# Matching a helical minibinder to the surface of Mmf2

The site considered here on mitochondrial protein Mmf2, from Dikarya, poses a problem of mixed chemistry. Acidic side chains lie among basic ones, next to nonpolar residues and exposed loop backbone, and a binder must compensate for the water it strips from each polar group. The starting design is a minibinder of 64 residues that presents two helices to this surface.

Target sequence: MSKVPINSSKLSCGGPYNQAVKSGGLIFCSGQAAVKDGNFVPGTIQEQTRLTIENLAEVLRVAGSSLEKLVKVNIFLTDIDDFAAMNEVYKEMLPDPMPARTTVAAGKIPLSSKGGKIEIECIAAE

Starting binder sequence: SARERRIEELIRRIQWAIRRIIALREELKNGKGLSPEERKSIRDNIKRRIRILRRLIRELKAAQ

Structure prediction before any mutation:
Amino acid sequence: MSKVPINSSKLSCGGPYNQAVKSGGLIFCSGQAAVKDGNFVPGTIQEQTRLTIENLAEVLRVAGSSLEKLVKVNIFLTDIDDFAAMNEVYKEMLPDPMPARTTVAAGKIPLSSKGGKIEIECIAAE
Amino acid sequence: SARERRIEELIRRIQWAIRRIIALREELKNGKGLSPEERKSIRDNIKRRIRILRRLIRELKAAQ
């Protein structure tokens, strides 16, 4: 089973990882956050959710896939009270049928010190 | 301002909805080998996204 790294030139990579890896007919995406042009973008949970999902969509595009092929989504919030507001944007942006999903409050995420509220990772089909 | 930021955010969400509707219509128009079930799913997603777009436009009008 081969392992194919995926990286979009439109996105930055802030650590020792690829933005996604293709293997076995699936695309495993690293967590994304509200980052644009290499910089965290402060904002409401709605704004951060939108940008985070846009970043995942760009990674999937480069991988030859799309949000339509999502099979699993994992959402990490810093505050569970943001769930309803996050979910409104999530429902708005994702197509039916919806993927499997887990949402948890993680206390802190890597961008918490800058005001990061959300990180999302996912798995999609080719 | 907070109002201006809200308006800008609503515009971004509207633009996303429009881009998805266009992409789905192109898939339906140019798609080969789509099953009847897949075609119905695309049409249903277009309908849902049109409803979302209309809600966002109402929110934008209410914001200014």
């Amino acid at each position: 089973m081969s392992k194919v790294p995926i990286n979009s030139s439109k996105l930055s990579c802030g650590g020792p990882y690829n933005q996604a890896v293709k293997s076995g007919g699936l695309i495993f995406c690293s967590g994304q956050a509200a980052v644009k042009d290499g910089n965290f973008v402060p904002g409401t949970i709605q704004e951060q959710t939108r940008l985070t999902i846009e970043n995942l969509a760009e990674v999937l595009r480069v991988a030859g896939s799309s949000l339509e092929k999502l099979v699993k989504v994992n959402i990490f919030l810093t505050d569970i009270d943001d769930f309803a507001a996050m979910n409104e944007v999530y429902k708005e942006m994702l197509p039916d049928p919806m993927p499997a999903r887990t949402t948890v409050a993680a206390g802190k995420i890597p961008l918490s010190s800058k005001g990061g509220k959300i990180e999302i990772e996912c798995i999609a089909a080719e | 301002s907070a109002r201006e930021r809200r308006i800008e955010e609503l515009i971004r969400r509207i633009q996303w909805a429009i881009r998805r509707i266009i992409a789905l219509r192109e898939e339906l128009k140019n798609g080969k080998g789509l099953s009847p079930e897949e075609r119905k799913s695309i049409r249903d997603n277009i309908k849902r996204r049109i409803r979302i777009l209309r809600r966002l436009i109402r929110e934008l009008k209410a914001a200014q």

All structures and binding effects described here are computed, and none is measured. Each round makes two swaps in the working design, the best binder so far, and is judged against it.

## The charged contacts and the target loop

In round 1, when it comes to Arg12Tyr and Arg55His, predicted binding gets far worse. Binder Arg12 lies against target Arg50 and near Lys36, both like charges, while binder Arg55 forms salt bridges with target Glu88 and Glu92. The variant cannot be placed reliably, so it is only an inference that losing those bridges, or accommodating a rigid ring, outweighs any relief of repulsion.

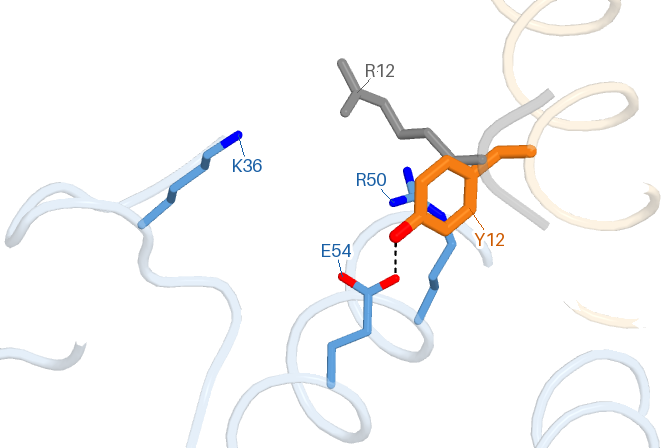
Arg12Tyr near target Lys36, Arg50 and Glu54, with the old side chain gray, the new one orange and target residues blue. These views use one predicted model apiece and draw its polar contacts as dashes; some don't hold up in repeat predictions, and the text doesn't count them.

For Glu9Ala and Arg49Asp, in round 2, the predicted outcome is a large loss of affinity. Binder Glu9 pairs with target Arg50, and binder Arg49 hydrogen-bonds to the backbone of target Glu92, Met93 and Leu94. No dependable pose emerges. Alanine cannot form the ion pair, and aspartate probably suits backbone carbonyls poorly.

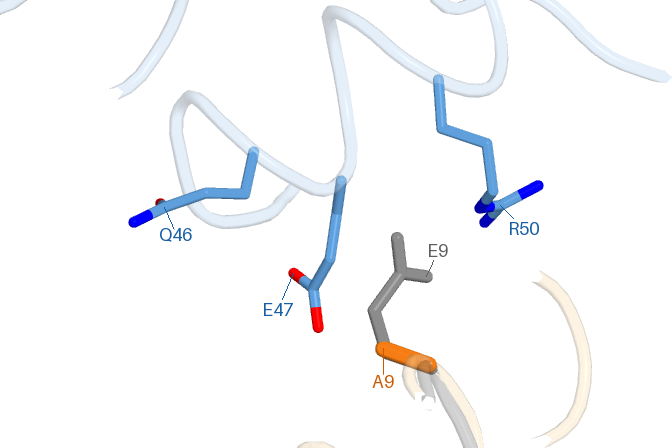
Glu9Ala, laid onto the earlier pose, with target Gln46, Glu47 and Arg50.

When Arg12Tyr and Arg20Gln are applied in round 3, binding is expected to weaken sharply. Glutamine removes the charge that pairs binder Arg20 with target Glu68, and the new contacts are uncertain. Tyrosine is common to this loss and the first, but is not tested alone.

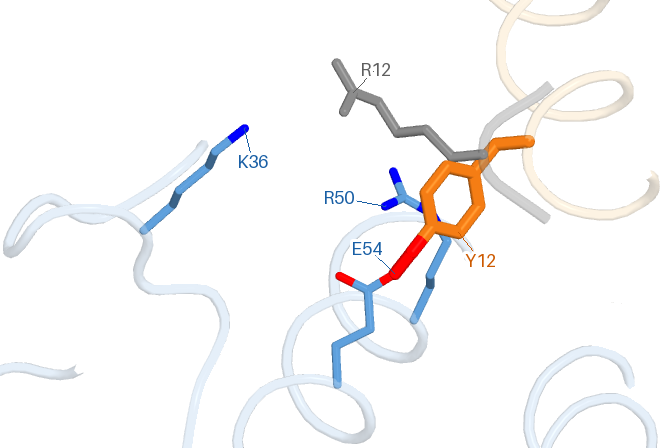
Arg12Tyr beside target Lys36, Arg50 and Glu54.

The computed reading of round 4, Glu9Gln with Arg48Gln, is a probable large loss in affinity. Binder Arg48 bonds to the backbone of target Lys91 and Leu94 and pairs with Asp96. The variant has no trustworthy placement, but neutral amides can preserve neither that salt bridge nor the one from binder Glu9 to target Arg50.

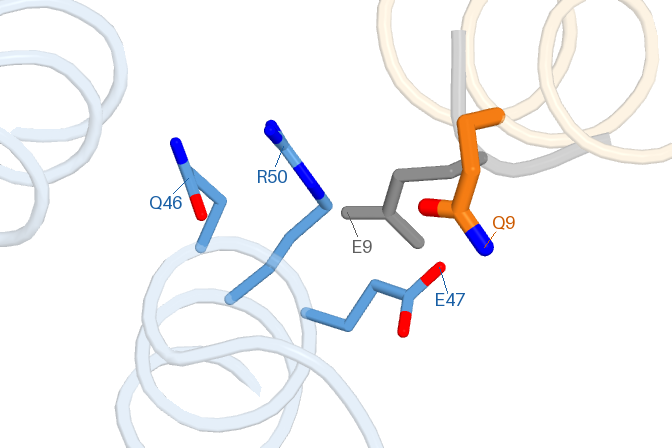
Glu9Gln near target Gln46, Glu47 and Arg50.

With Asn45Val and Arg49Thr in place in round 5, the binder is predicted to fall far below the working design. Binder Asn45 rests on target Pro95 and Asp96 and bonds to the latter's backbone. The new arrangement is unresolved. Both replacements are short and β-branched, which may cost backbone hydrogen bonds and destabilize the second helix.

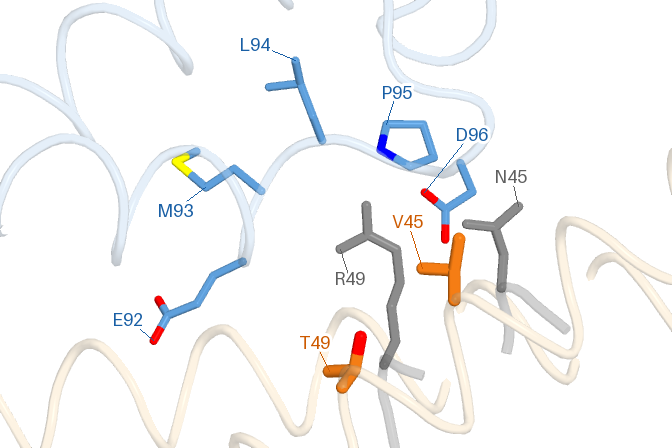
Asn45Val and Arg49Thr along target Glu92 to Asp96.

In round 6, when it comes to Arg12Leu and Glu59Arg, predicted binding gets better. Binder Leu12 still lies against target Arg50, now without a like charge. Binder Glu59 has no lasting contact, whereas Arg59 forms a salt bridge with target Glu88. Either improvement in charge matching could contribute, although binder Asn45 and Arg48 lose some contacts. Both swaps enter the working design.

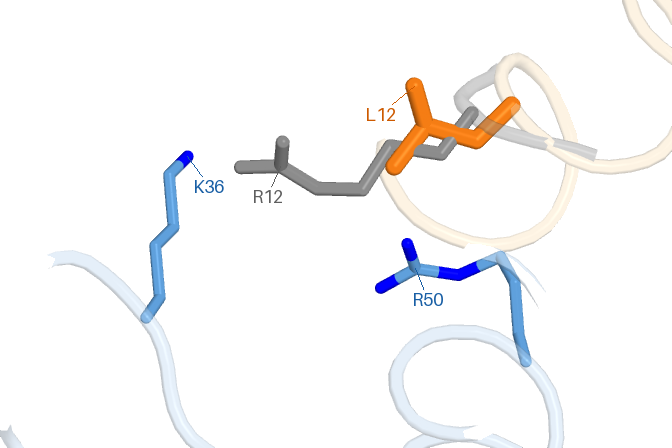
Arg12Leu near target Lys36 and Arg50.

## The centre of the interface, around target Met93

For Trp16Phe and Arg49Phe, in round 7, the predicted outcome is essentially unchanged affinity. Binder Phe16 keeps tryptophan's packing against target Glu54, Leu67 and Met93, but loses its hydrogen bond to the Met93 backbone. Binder Phe49 trades arginine's backbone bonds and a bridge to target Asp96 for packing on Met93 and Pro95. Gains and losses may cancel, and the pair is not kept.

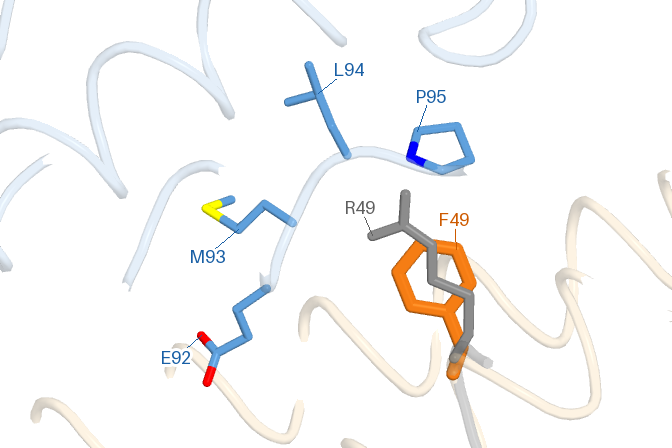
Arg49Phe near target Glu92 to Pro95, with the old binder laid onto the new pose.

When Trp16Met and Arg59Lys are applied in round 8, binding is expected to weaken greatly. The variant finds no convincing position. Lysine retains the charge that pairs with target Glu88, though with less reach, while methionine lacks both the ring and the hydrogen-bond donor of binder Trp16. The latter seems the larger sacrifice.

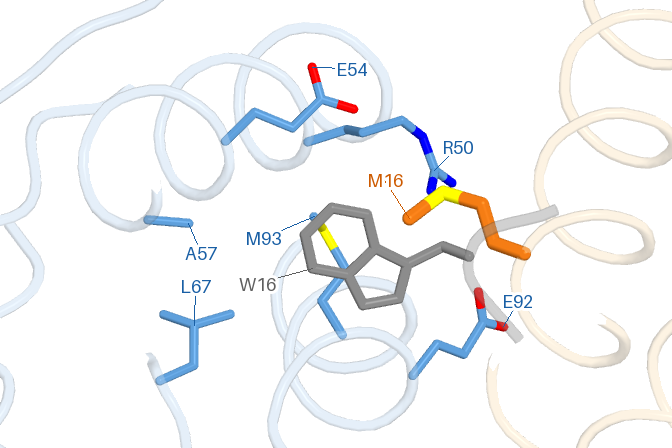
Trp16Met among target Arg50, Glu54, Leu67 and Met93.

The modelled reading of round 9, Leu12Met with Arg13Phe, is a probable steep drop in affinity. In the working design, binder Arg13 bridges to target Glu88 and Glu92, and binder Leu12 touches target Arg50. The variant's geometry is uncertain, but a nonpolar ring would plausibly leave those carboxylates less well compensated.

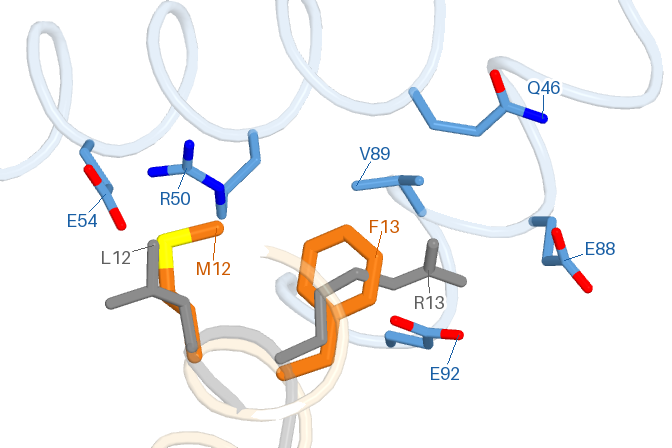
Arg13Phe and Leu12Met, laid onto the earlier pose, near target Arg50, Glu88 and Glu92.

With Trp16Lys and Ile52Lys in place in round 10, the binder is predicted to trail the working design by far. The swaps remove the central ring and the isoleucine that leans on target Glu92, and no clear binding mode remains. Even beside acidic residues, burying lysines probably costs more than their charge returns.

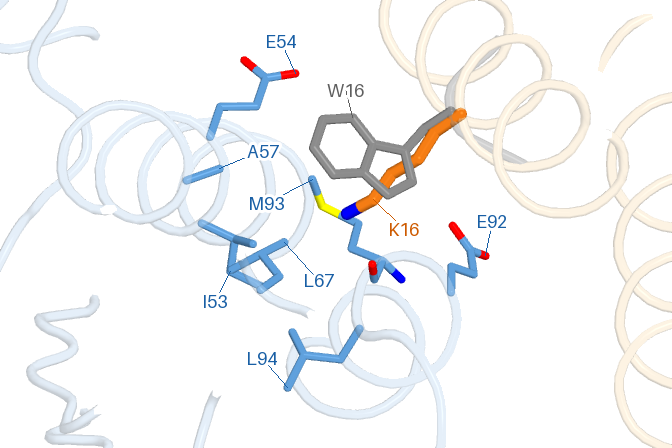
Trp16Lys, laid onto the earlier pose, among target Glu54, Leu67, Glu92 and Met93.

In round 11, when it comes to Arg13Gln and Arg59Val, predicted binding gets much worse. Both binder arginines pair with target Glu88, and Arg13 also reaches target Glu92. The complex cannot be modelled with confidence, which is consistent with this acidic helix needing positive partners.

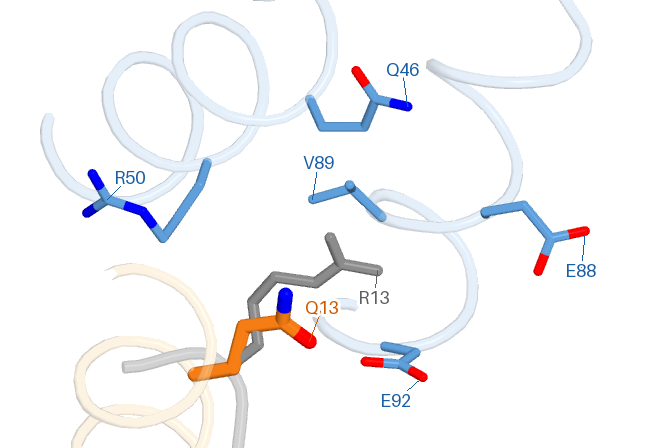
Arg13Gln near target Arg50, Glu88, Val89 and Glu92.

For Arg20Met and Arg49Phe, in round 12, the predicted outcome is a gain of affinity. Binder Met20 gives up the salt bridge to target Glu68 but stays against Pro95, and binder Phe49 covers target Met93, Leu94 and Pro95. Elsewhere, binder Trp16 reaches target Ala57 and binder Arg19 pairs with target Glu54, while binder Glu27 comes near the like charge of target Glu68. Nonpolar packing seems to serve this loop well, and the contrast with round 7 could reflect the retained tryptophan or the new methionine. Both swaps are carried forward.

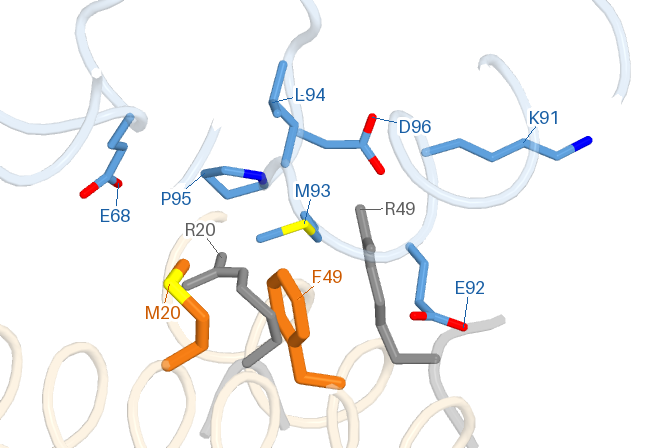
Arg49Phe and Arg20Met with target Glu68 and Lys91 to Asp96.

When Arg5Gln and Phe49Ile are applied in round 13, binding is expected to weaken severely. Binder Arg5 pairs with target Glu47 and bonds to the backbone of Pro42. Glutamine lacks its charge, and isoleucine may cover the loop less well than a flat ring. Without a credible pose, both explanations remain tentative.

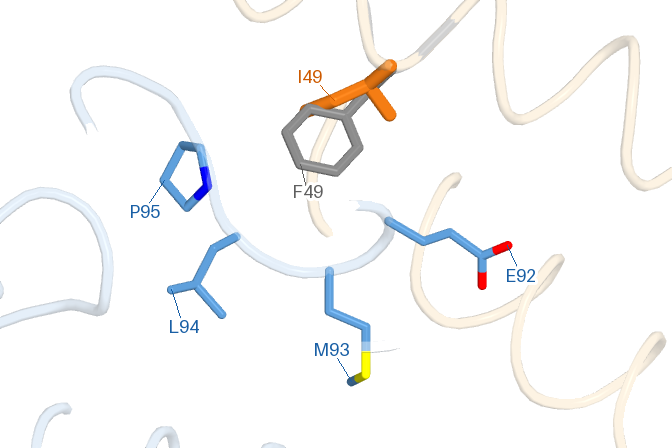
Phe49Ile, laid onto the earlier pose, beside target Glu92 to Pro95.

The computed reading of round 14, Leu12His with Trp16Phe, is a probable large loss in affinity. Binder His12 leaves target Arg50 and hydrogen-bonds to Glu54, while binder Phe16 loses contact with target Ala57 and the bond to the Met93 backbone. The new hydrogen bond apparently cannot repay these losses. Since Phe16 is tolerated in round 7, histidine may bear much of the cost, but the backgrounds differ.

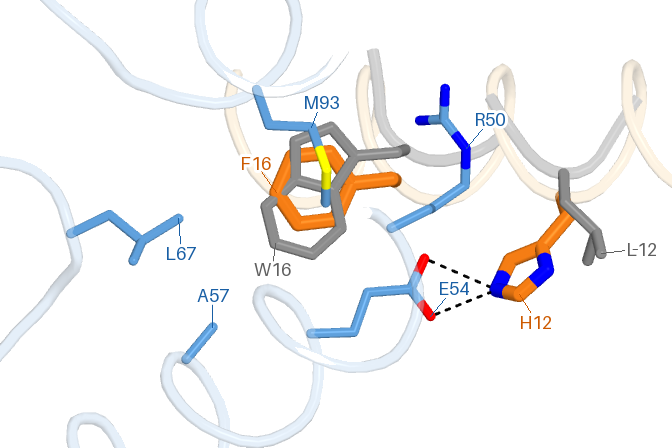
Trp16Phe and Leu12His among target Arg50, Glu54, Ala57, Leu67 and Met93.

## The rim and its surroundings

With Leu24Trp and Glu27Lys in place in round 15, the binder is predicted to outbind the working design. Binder Leu24 only grazes target Glu68, whereas Trp24 hydrogen-bonds to it and rests against target Pro95. Binder Lys27 hardly meets Glu68, so any benefit there probably comes from removing glutamate's repulsion. The two swaps join the working design together.

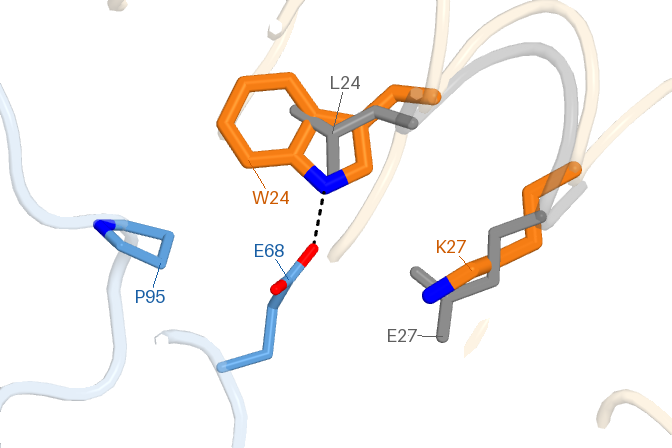
Leu24Trp and Glu27Lys near target Glu68 and Pro95.

In round 16, when it comes to Arg5Leu and Phe49Leu, predicted binding gets far worse. Binder Leu5 loses the bonds to target Pro42 and Glu47, merely brushing the latter. Binder Leu49 gives up the packing on target Met93 and Leu94 for a faint contact with Glu92, and binder Trp24 loses its bond to target Glu68. As in round 13, the two positions cannot be separated.

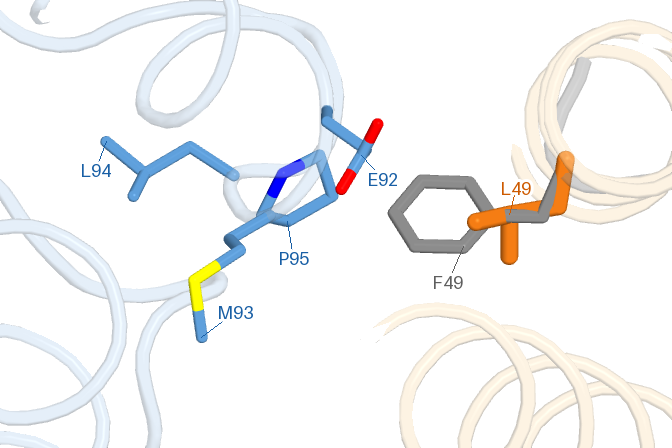
Phe49Leu beside target Glu92 to Pro95.

For Ala17Val and Ser41Thr, in round 17, the predicted outcome is no real change in affinity. Binder Val17 just reaches target Glu92, and binder Thr41, like serine, only skims target Asp96 and Pro97. The added bulk probably buries little surface, and neither swap is retained.

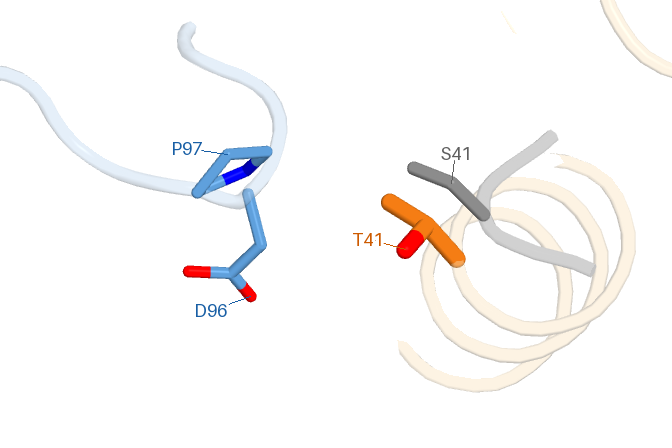
Ser41Thr near target Asp96 and Pro97.

When Ile22Ala and Lys40Glu are applied in round 18, binding is expected to stay about the same. These binder positions, one on each helix, make no persistent contact with the target before or after, which likely explains why even a charge reversal is tolerated. The working design stands.

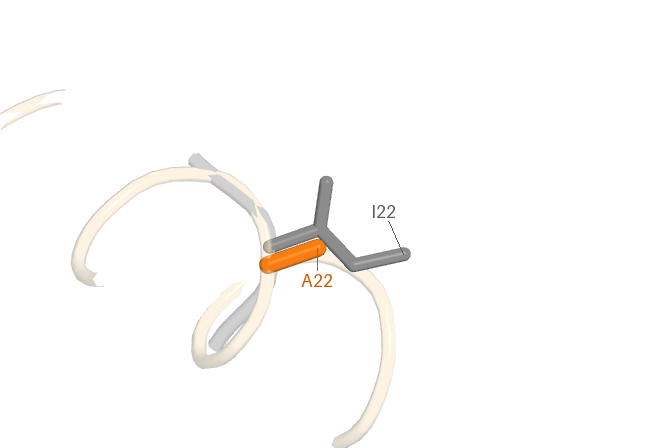
Ile22Ala, with no target residue close enough to be drawn.

The modelled reading of round 19, Gln15Ala with Asp44Arg, is probably no real difference in affinity. Neither binder position engages the target steadily in either form. Binder Arg5 gains some packing against target Glu47 without evident benefit, and the swaps are set aside.

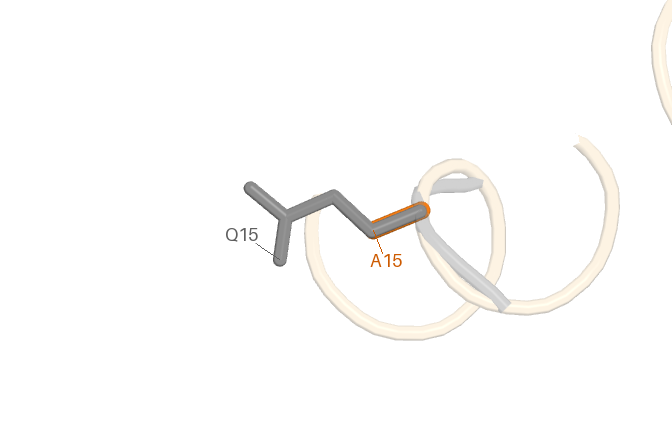
Gln15Ala, with no target residue within drawing distance.

## What the surface asks of a binder

The best design comes from round 15 and carries Arg12Leu, Arg20Met, Leu24Trp, Glu27Lys, Arg49Phe and Glu59Arg. It is predicted to bind far better than the starting design, through a confidently modelled interface.

Final binder sequence: SARERRIEELILRIQWAIRMIIAWREKLKNGKGLSPEERKSIRDNIKRFIRILRRLIRRLKAAQ

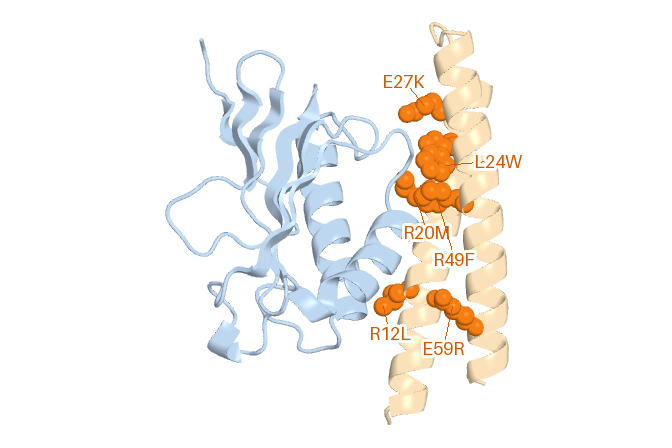
The final complex, with the target pale blue, the binder pale orange and side chains that differ from the start as orange spheres.

The predictions favor an aromatic centre, with binder Trp16 against target Glu54, Leu67 and Met93, and binder Phe49 over target Met93 and Leu94. Nearby, they favor a binder tryptophan at 24, which offers target Pro95 a ring and Glu68 a hydrogen bond, and a binder leucine at 12 against target Arg50. The nonpolar binder residues Ile52 and Leu56 rest on target Glu92.

Around this centre they favor complementary charges: binder Arg5, Glu9, Arg13, Arg48 and Arg59 pair with target Glu47, Arg50, Glu92, Asp96 and Glu88, respectively. Binder Asn45 and Arg48 also supply hydrogen bonds to the target backbone.

The predictions generally disfavor neutralizing those charged partners, placing nonaromatic residues at binder position 16, or using smaller side chains at 49. Like charges facing the target from positions 12 and 27 also seem best avoided, while swaps with little or no target contact make little difference. Because every swap is tested with a partner, each preference for a single position remains an inference.